Researcher: The target is a YcfA family protein from candidate phyla bacteria, possibly a single domain of it.

Its sequence: MPKPYPLRLLLRILKSKGFFFVSQTGSHAKYRKESTMTLTVIVPIHEKEITYGTFRSIVRQANLTKEDFNKK

The starting nanobody: EVQLVESGGGLVQPGRSLTLSCAASGFTSSDFQDGWYRQAPGKQRELVAAISPSNSFSIDSVRGRFTISRDNAKNSIYLQMNSLRPEDTALYYCARDDFPEDEGEPDIYWGQGTQVTVSS

Modelled complex:
């Protein structure tokens, strides 16, 4: 079973890729990157770790790869 | 311990300019994303402009009118607001998005807000 991904590392990688915090609704935060197209990512922030399924969804929303999230 | 204090808000006529300032203190990290957010009555607080060491961003409705800047030597973040419109009326918040590289907990720190009212 794949290990959960740390929230703090997820957010650090998103920010390093040009995503900025936009708003928060309840336990979810919206991050956005302006590029050739606007990318919007919804991140659950109620737990310190992100489930593998949610992690995969976030990677797709960010138009990134899992390899982008292997860095520290 | 950490603190963000906004200033520069006020009541102005449409077409006028304001400069918002945010003084940051007590922060020990050097890598931040800073931003200005606004909340109009009955609406959700949302991003207006943001800045990081490598780039900056502003929403479409203020592009060309608002400019975010940062002076690290003075620990200050600024929002230059030109050509103000009634729809820019809101409580403006400075925020610092701290993302520590160690085991520190990530958090967004908020100021108390400064009111900007654009009215005839």
């Amino acid at each position: 079973m794949p290990k959960p991904y740390p929230l703090r590392l997820l957010l650090r990688i998103l920010k390093s890729k040009g995503f900025f915090f936009v708003s928060q609704t309840g336990s979810h935060a919206k991050y956005r990157k302006e590029s050739t197209m606007t990318l919007t990512v919804i991140v659950p922030i109620h737990e310190k770790e992100i489930t593998y399924g949610t992690f995969r969804s976030i990677v797709r929303q960010a138009n990134l790869t899992k390899e982008d999230f292997n860095k520290k | 311990e950490v603190q963000l204090v906004e200033s520069g808000g006020g009541l102005v006529q449409p077409g006028r300019s304001l400069t918002l300032s945010c003084a940051a203190s007590g922060f020990t990290s050097s890598d931040f994303q800073d931003g200005w957010y606004r909340q109009a009555p009955g609406k959700q607080r949302e991003l207006v402009a943001a800045i990081s060491p490598s780039n900056s961003f502003s929403i479409d409705s203020v592009r060309g009118r608002f400019t975010i800047s940062r002076d690290n030597a003075k620990n200050s973040i600024y929002l230059q607001m030109n050509s103000l419109r009634p729809e820019d009326t809101a409580l403006y918040y400075c925020a610092r998005d701290d993302f520590p590289e160690d085991e520190g907990e990530p958090d967004i720190y908020w100021g108390q807000g400064t009111q900007v009212t654009v009215s005839s």

Where does the nanobody sit?

Modeller: Across a helical stretch of the target bearing Arg8, Leu11, Arg12 and Lys15, and a strand bearing Phe20, Phe21 and Val22. CDR3 meets the helix, CDR2 covers target Phe20, and framework residues lie along the strand. Numbering is sequential along each chain, not by an antibody scheme. All structures and outcomes here are predicted, with no binding measured.

Researcher: What does S52M do in CDR2?

Modeller: It scores level with the start, so Ser52 stays. Serine and methionine both rest against target Phe20. Binder Leu47 gains contact with that ring, while binder Gln44 loses its hydrogen bond to target Thr25.

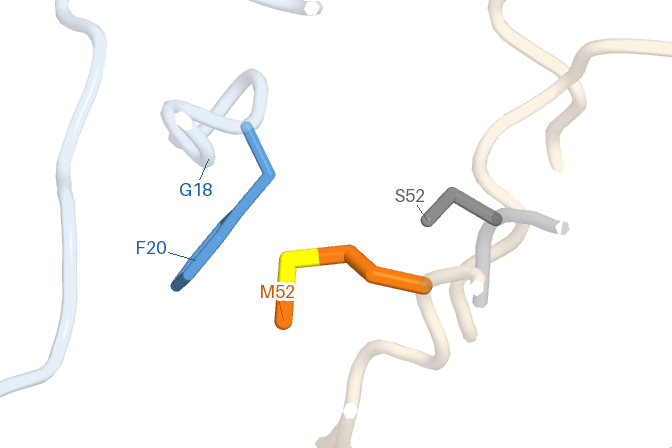
S52M beside target Gly18 and Phe20, with the old side chain gray, the new one orange and target residues blue. Each close-up shows one of several predicted models, with close polar atoms joined by dashes; some don't hold up in repeat predictions, and the text doesn't count them.

Researcher: And E101G in CDR3?

Modeller: The modelled interaction is essentially unchanged, and Glu101 stays. Its backbone hydrogen bond to target Arg12 goes, with glycine only grazing Arg8 and Arg12, so that bond seems to matter little.

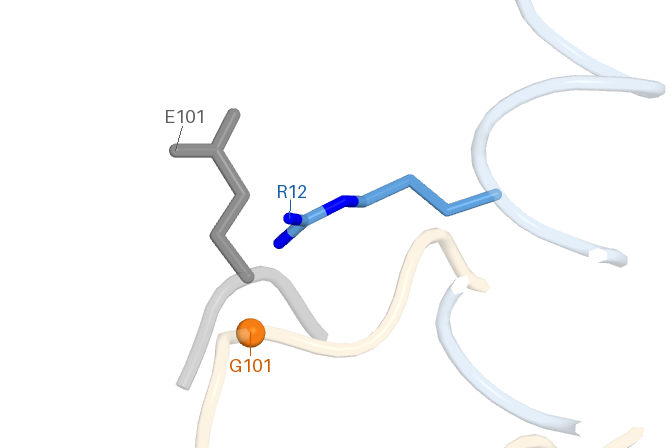
E101G beside target Arg12.

Researcher: What about A50F in CDR2?

Modeller: It is expected to be a far weaker binder and is dropped. Ala50 sits against target Phe20, and a ring may not fit there. The mutant cannot be placed reliably, so there are no new contacts to read.

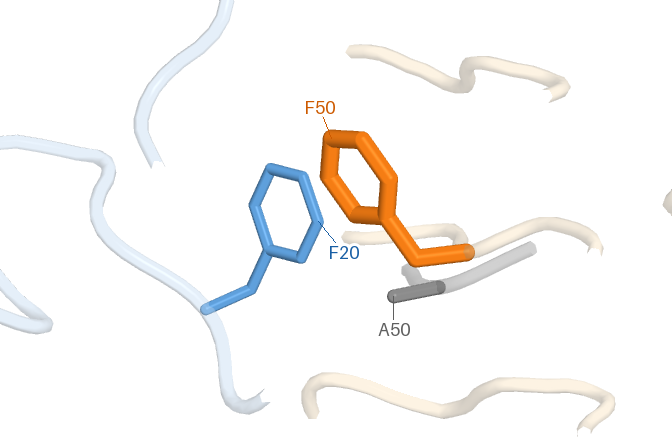
A50F beside target Phe20.

Researcher: And A50Y at the same position?

Modeller: It scores below the start, so alanine stays. Tyrosine still meets target Phe20, but that ring loses binder Ser52 and gains binder Leu47. The added bulk probably disturbs how Phe20 is seated.

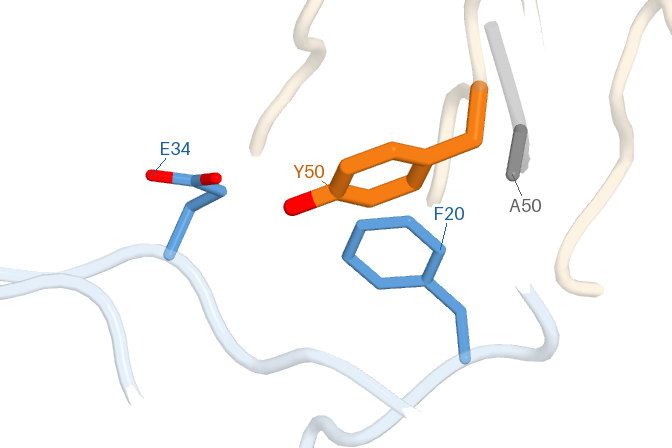
A50Y with target Phe20 and Glu34.

Researcher: What does G104E do in CDR3?

Modeller: The calculation has no preference, so glycine remains. Either residue only brushes target Arg8, and the added negative charge forms no salt bridge. Binder Glu101 loses its backbone hydrogen bond to target Arg12.

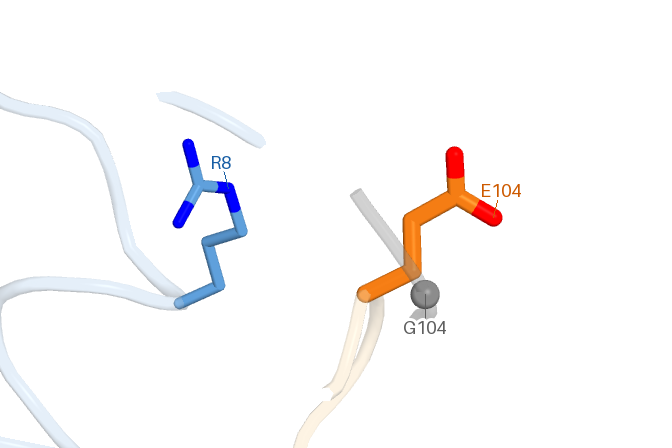
G104E near target Arg8.

Researcher: How about F57Y in CDR2?

Modeller: It is predicted to bind more tightly and becomes the running best. Tyrosine keeps the ring's contacts with target Phe20 and Glu34 and also reaches Arg32. Its hydroxyl plausibly suits this charged border of a hydrophobic patch. Binder Asn55 gains a hydrogen bond to the target's Gly18 backbone, and binder Arg63 a salt bridge with Glu34. The bonds from binder Gln44 to target Thr25 and binder Glu101 to target Arg12 are lost.

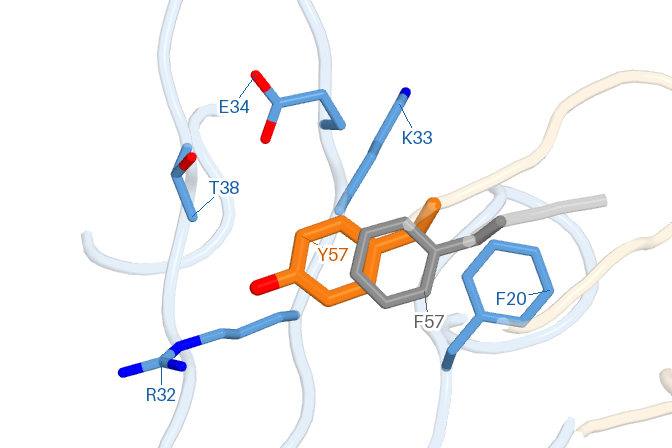
F57Y with target Phe20, Arg32 and Glu34.

Researcher: What does S52L do on that design?

Modeller: The modelled interaction gets weaker, so serine is kept. Leucine also touches target Phe20, but binder Asn55 loses its hold on Gly18 and Phe20, and binder Gln44 its bond to the target's Gln24 backbone. New contacts elsewhere with target Lys15 and Phe20 apparently don't compensate. Since methionine is tolerated in the starting design, leucine's branching may matter more than its size.

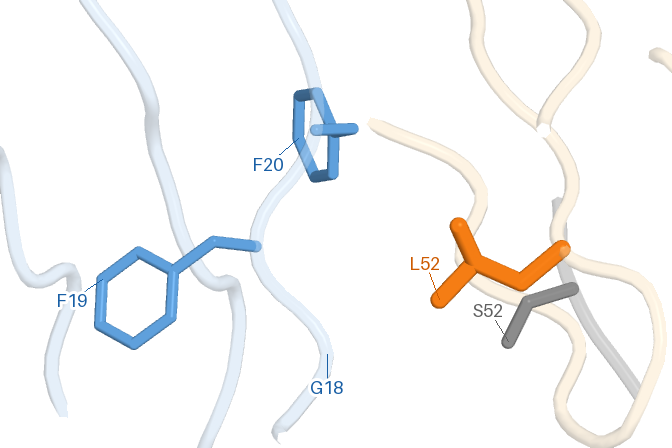
S52L with target Gly18, Phe19 and Phe20.

Researcher: And S58Y in CDR2?

Modeller: It scores above the running best and is carried forward, giving F57Y+S58Y. Neither residue makes a lasting contact with the target, and binder Pro106 loses a contact with target Leu11. The contacts don't explain this gain.

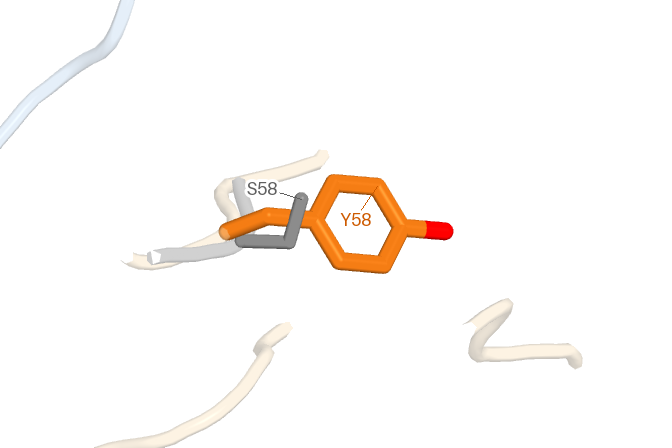
S58Y, with no target residue close enough to draw.

Researcher: What happens with A50L?

Modeller: It is strongly disfavored by the calculation and is discarded. Alanine's contact with target Phe20 gives way to a complex with no dependable arrangement. Leucine, phenylalanine and tyrosine all lose here, which suggests room for only a small side chain.

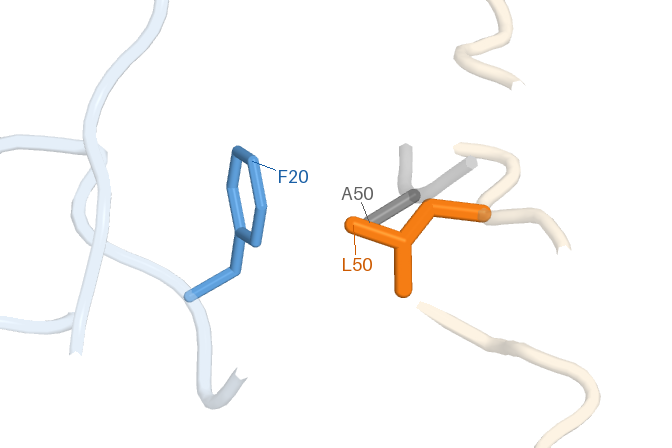
A50L beside target Phe20.

Researcher: And N55Y in CDR2?

Modeller: It is predicted to bind more weakly, so Asn55 stays. Tyrosine preserves the hydrogen bond to the target's Gly18 backbone and the packing against Gly18 and Phe20. However, binder Tyr57 loses target Arg32, so the new ring may unsettle its neighbour.

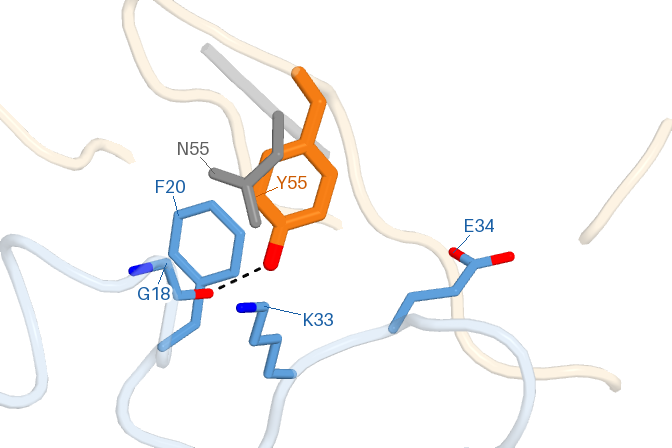
N55Y with target Gly18, Phe20, Lys33 and Glu34.

Researcher: What about Q33Y in CDR1?

Modeller: The modelled interaction gets much weaker, and the mutation is dropped. Gln33 hydrogen-bonds to the backbone of target Lys15 and Phe19 while lying against Lys15 and Phe20. Tyrosine retains only the packing against Lys15, and binder Asn55 also loses target Gly18. A slim, flexible amide can probably reach backbone groups that a rigid ring cannot.

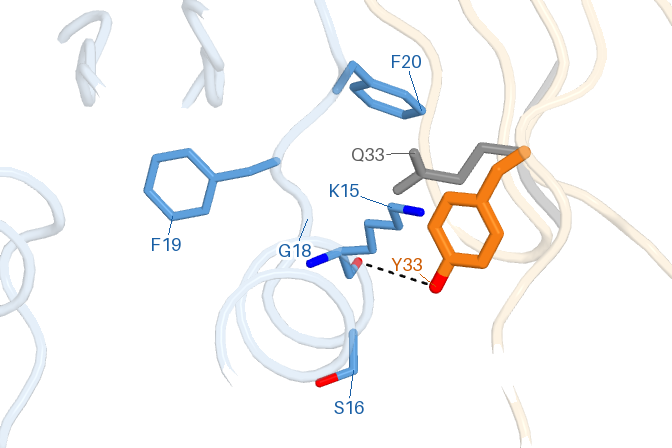
Q33Y with target Lys15, Gly18, Phe19 and Phe20.

Researcher: How does E101W fare?

Modeller: It scores about the same as the running best and isn't adopted. Glu101 has its backbone bond to target Arg12 again in this design, whereas tryptophan only skims Arg8 and Arg12. Like the glycine result, this suggests a tolerant position.

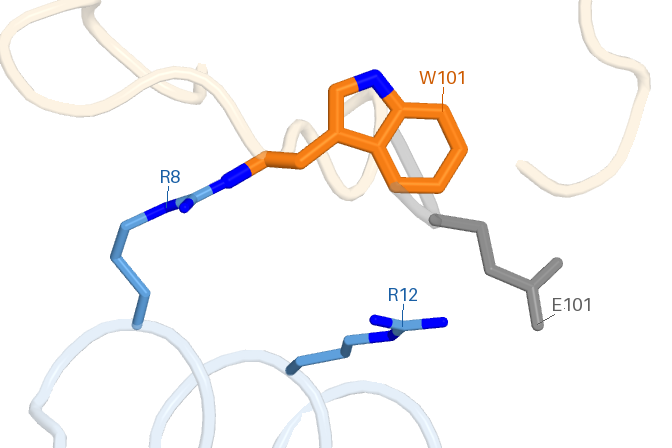
E101W near target Arg8 and Arg12, with the old binder laid onto the new pose.

Researcher: And I108W in CDR3?

Modeller: It is expected to be a weaker binder, so isoleucine stays. Tryptophan keeps isoleucine's contact with target Phe21 and adds target Tyr31. CDR3 also gains contacts with target Leu11 and Arg12, while binder Asn55 stops packing against Gly18. These changes don't clearly explain the loss, but they show that extra contacts need not improve a prediction.

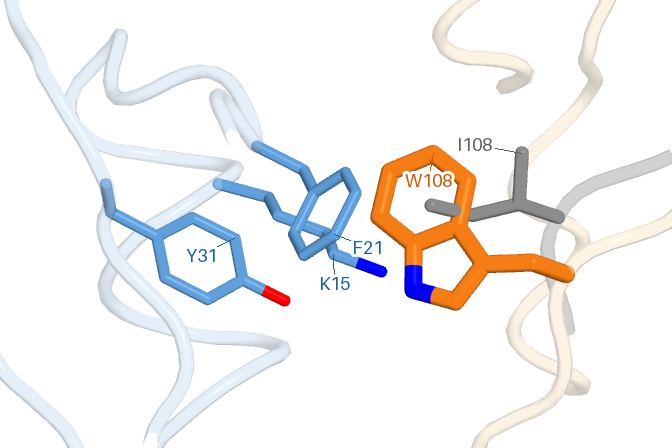
I108W with target Lys15, Phe21 and Tyr31.

Researcher: What does S56Y do in CDR2?

Modeller: It is disfavored by the calculation and set aside. Serine and tyrosine both sit at the fringe of target Phe20 and Glu34, but binder Asn55 loses its hydrogen bond and packing with target Gly18. The ring may shift the loop without offering a useful contact itself.

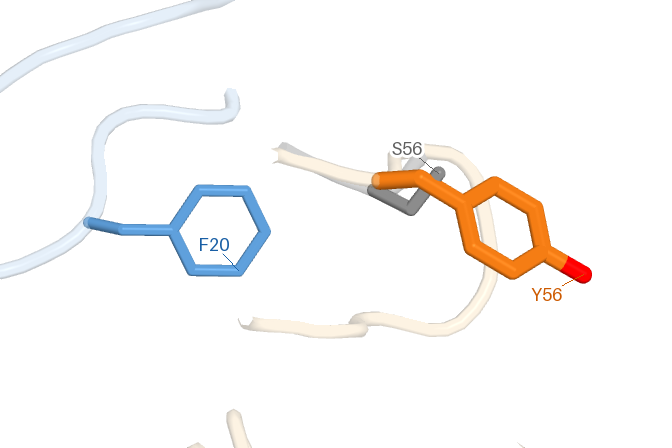
S56Y near target Phe20.

Researcher: How about P106M in CDR3?

Modeller: The modelled interaction gets stronger, and the mutation joins the running best. Proline rests only on target Arg8, whereas methionine lies along Arg8, Leu11, Arg12 and Lys15. Its flexible, nonpolar chain probably suits the leucine and the hydrocarbon stems of those charged residues. The backbones of binder Pro100 and Gly104 also gain hydrogen bonds to Arg8, and binder Phe99 reaches target Ser16.

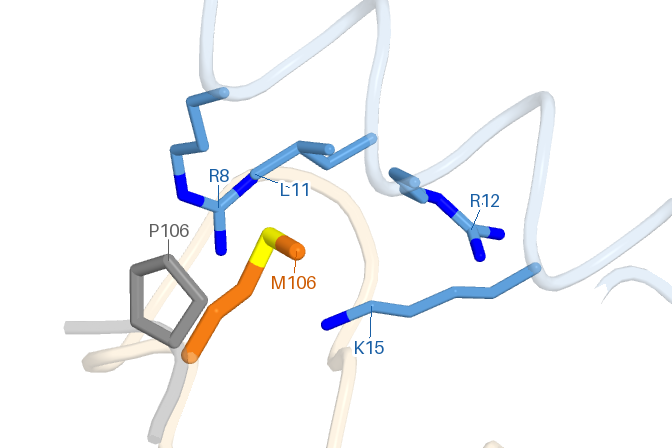
P106M with target Arg8, Leu11, Arg12 and Lys15.

Researcher: And E105S next to it?

Modeller: It scores below the running best, so Glu105 stays. Neither residue holds on to the target directly, yet the backbone bonds from binder Pro100 and Gly104 to target Arg8 disappear, as does binder Glu101's packing against Arg12. Glutamate may support the loop's shape or complement the helix's positive charge from a distance.

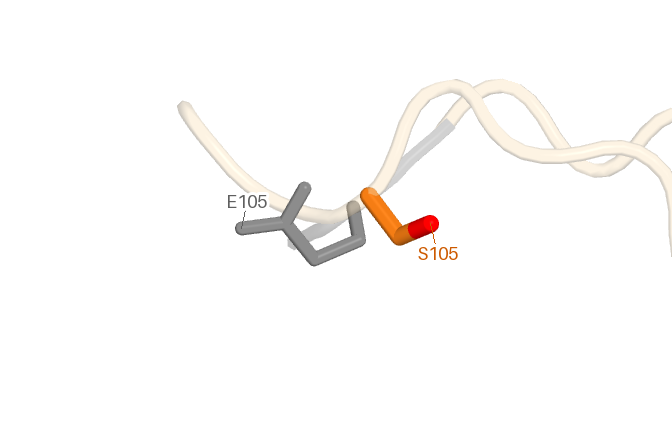
E105S, with no target residue near enough to show.

Researcher: What does N55Y do with Met106 in place?

Modeller: It is again predicted to bind more weakly and is not kept. In this step tyrosine lies against target Lys17, Gly18 and Phe20 but lacks asparagine's bond to the Gly18 backbone. The same CDR3 contacts vanish as with E105S. Tyrosine loses with or without the Gly18 bond, so bulk is the likelier common cause.

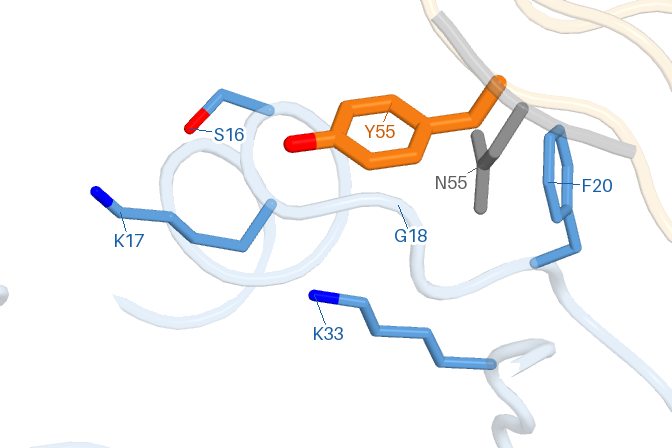
N55Y with target Lys17, Gly18 and Phe20.

Researcher: And S56T?

Modeller: The prediction hardly moves, and serine remains. Both residues only graze target Phe20 and Glu34. The position seems to accept a slightly larger side chain, though not tyrosine's ring.

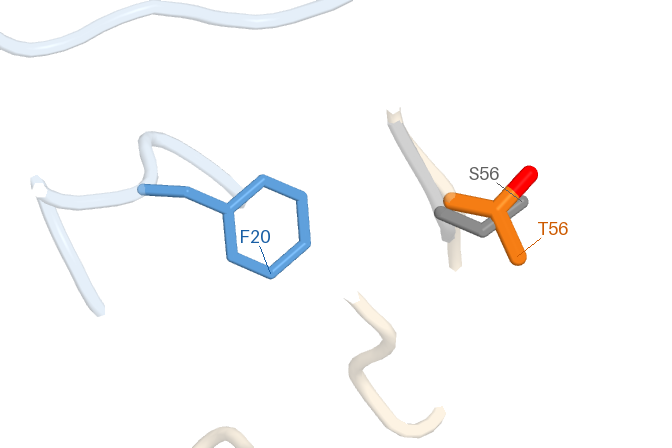
S56T near target Phe20.

Researcher: Which design comes out best overall?

Modeller: F57Y+S58Y+P106M, which is expected to be a far stronger binder than the start and has a confidently predicted interface.

Its sequence: EVQLVESGGGLVQPGRSLTLSCAASGFTSSDFQDGWYRQAPGKQRELVAAISPSNSYYIDSVRGRFTISRDNAKNSIYLQMNSLRPEDTALYYCARDDFPEDEGEMDIYWGQGTQVTVSS

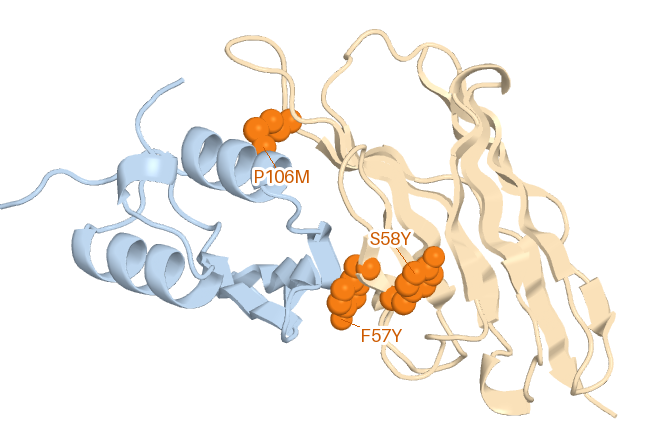
The final complex, with the target pale blue, the binder pale orange and the side chains of F57Y+S58Y+P106M as orange spheres.

Researcher: So what does this target want from a binder?

Modeller: The predictions favor a close fit around target Phe20: a small residue at binder position 50, serine or unbranched methionine at 52, and tyrosine at 57 reaching toward target Arg32 and Glu34. They favor amides at binder positions 33 and 55, which hydrogen-bond to the target's backbone. Further along the strand, binder Tyr37 and Ile108 cover target Phe21, and binder Leu47 meets Val22.

At the helix, they favor a flexible, nonpolar methionine at binder position 106, set in an acidic loop that keeps Glu105 and pairs Asp97 with target Lys15. Binder Tyr58 is also favored, for no evident reason, while positions 101 and 104 tolerate the mutations tried. The predictions disfavor bulk at binder position 50 and tyrosine at 33 most of all, followed by leucine at 52, tyrosine at 55 or 56, serine at 105 and tryptophan at 108.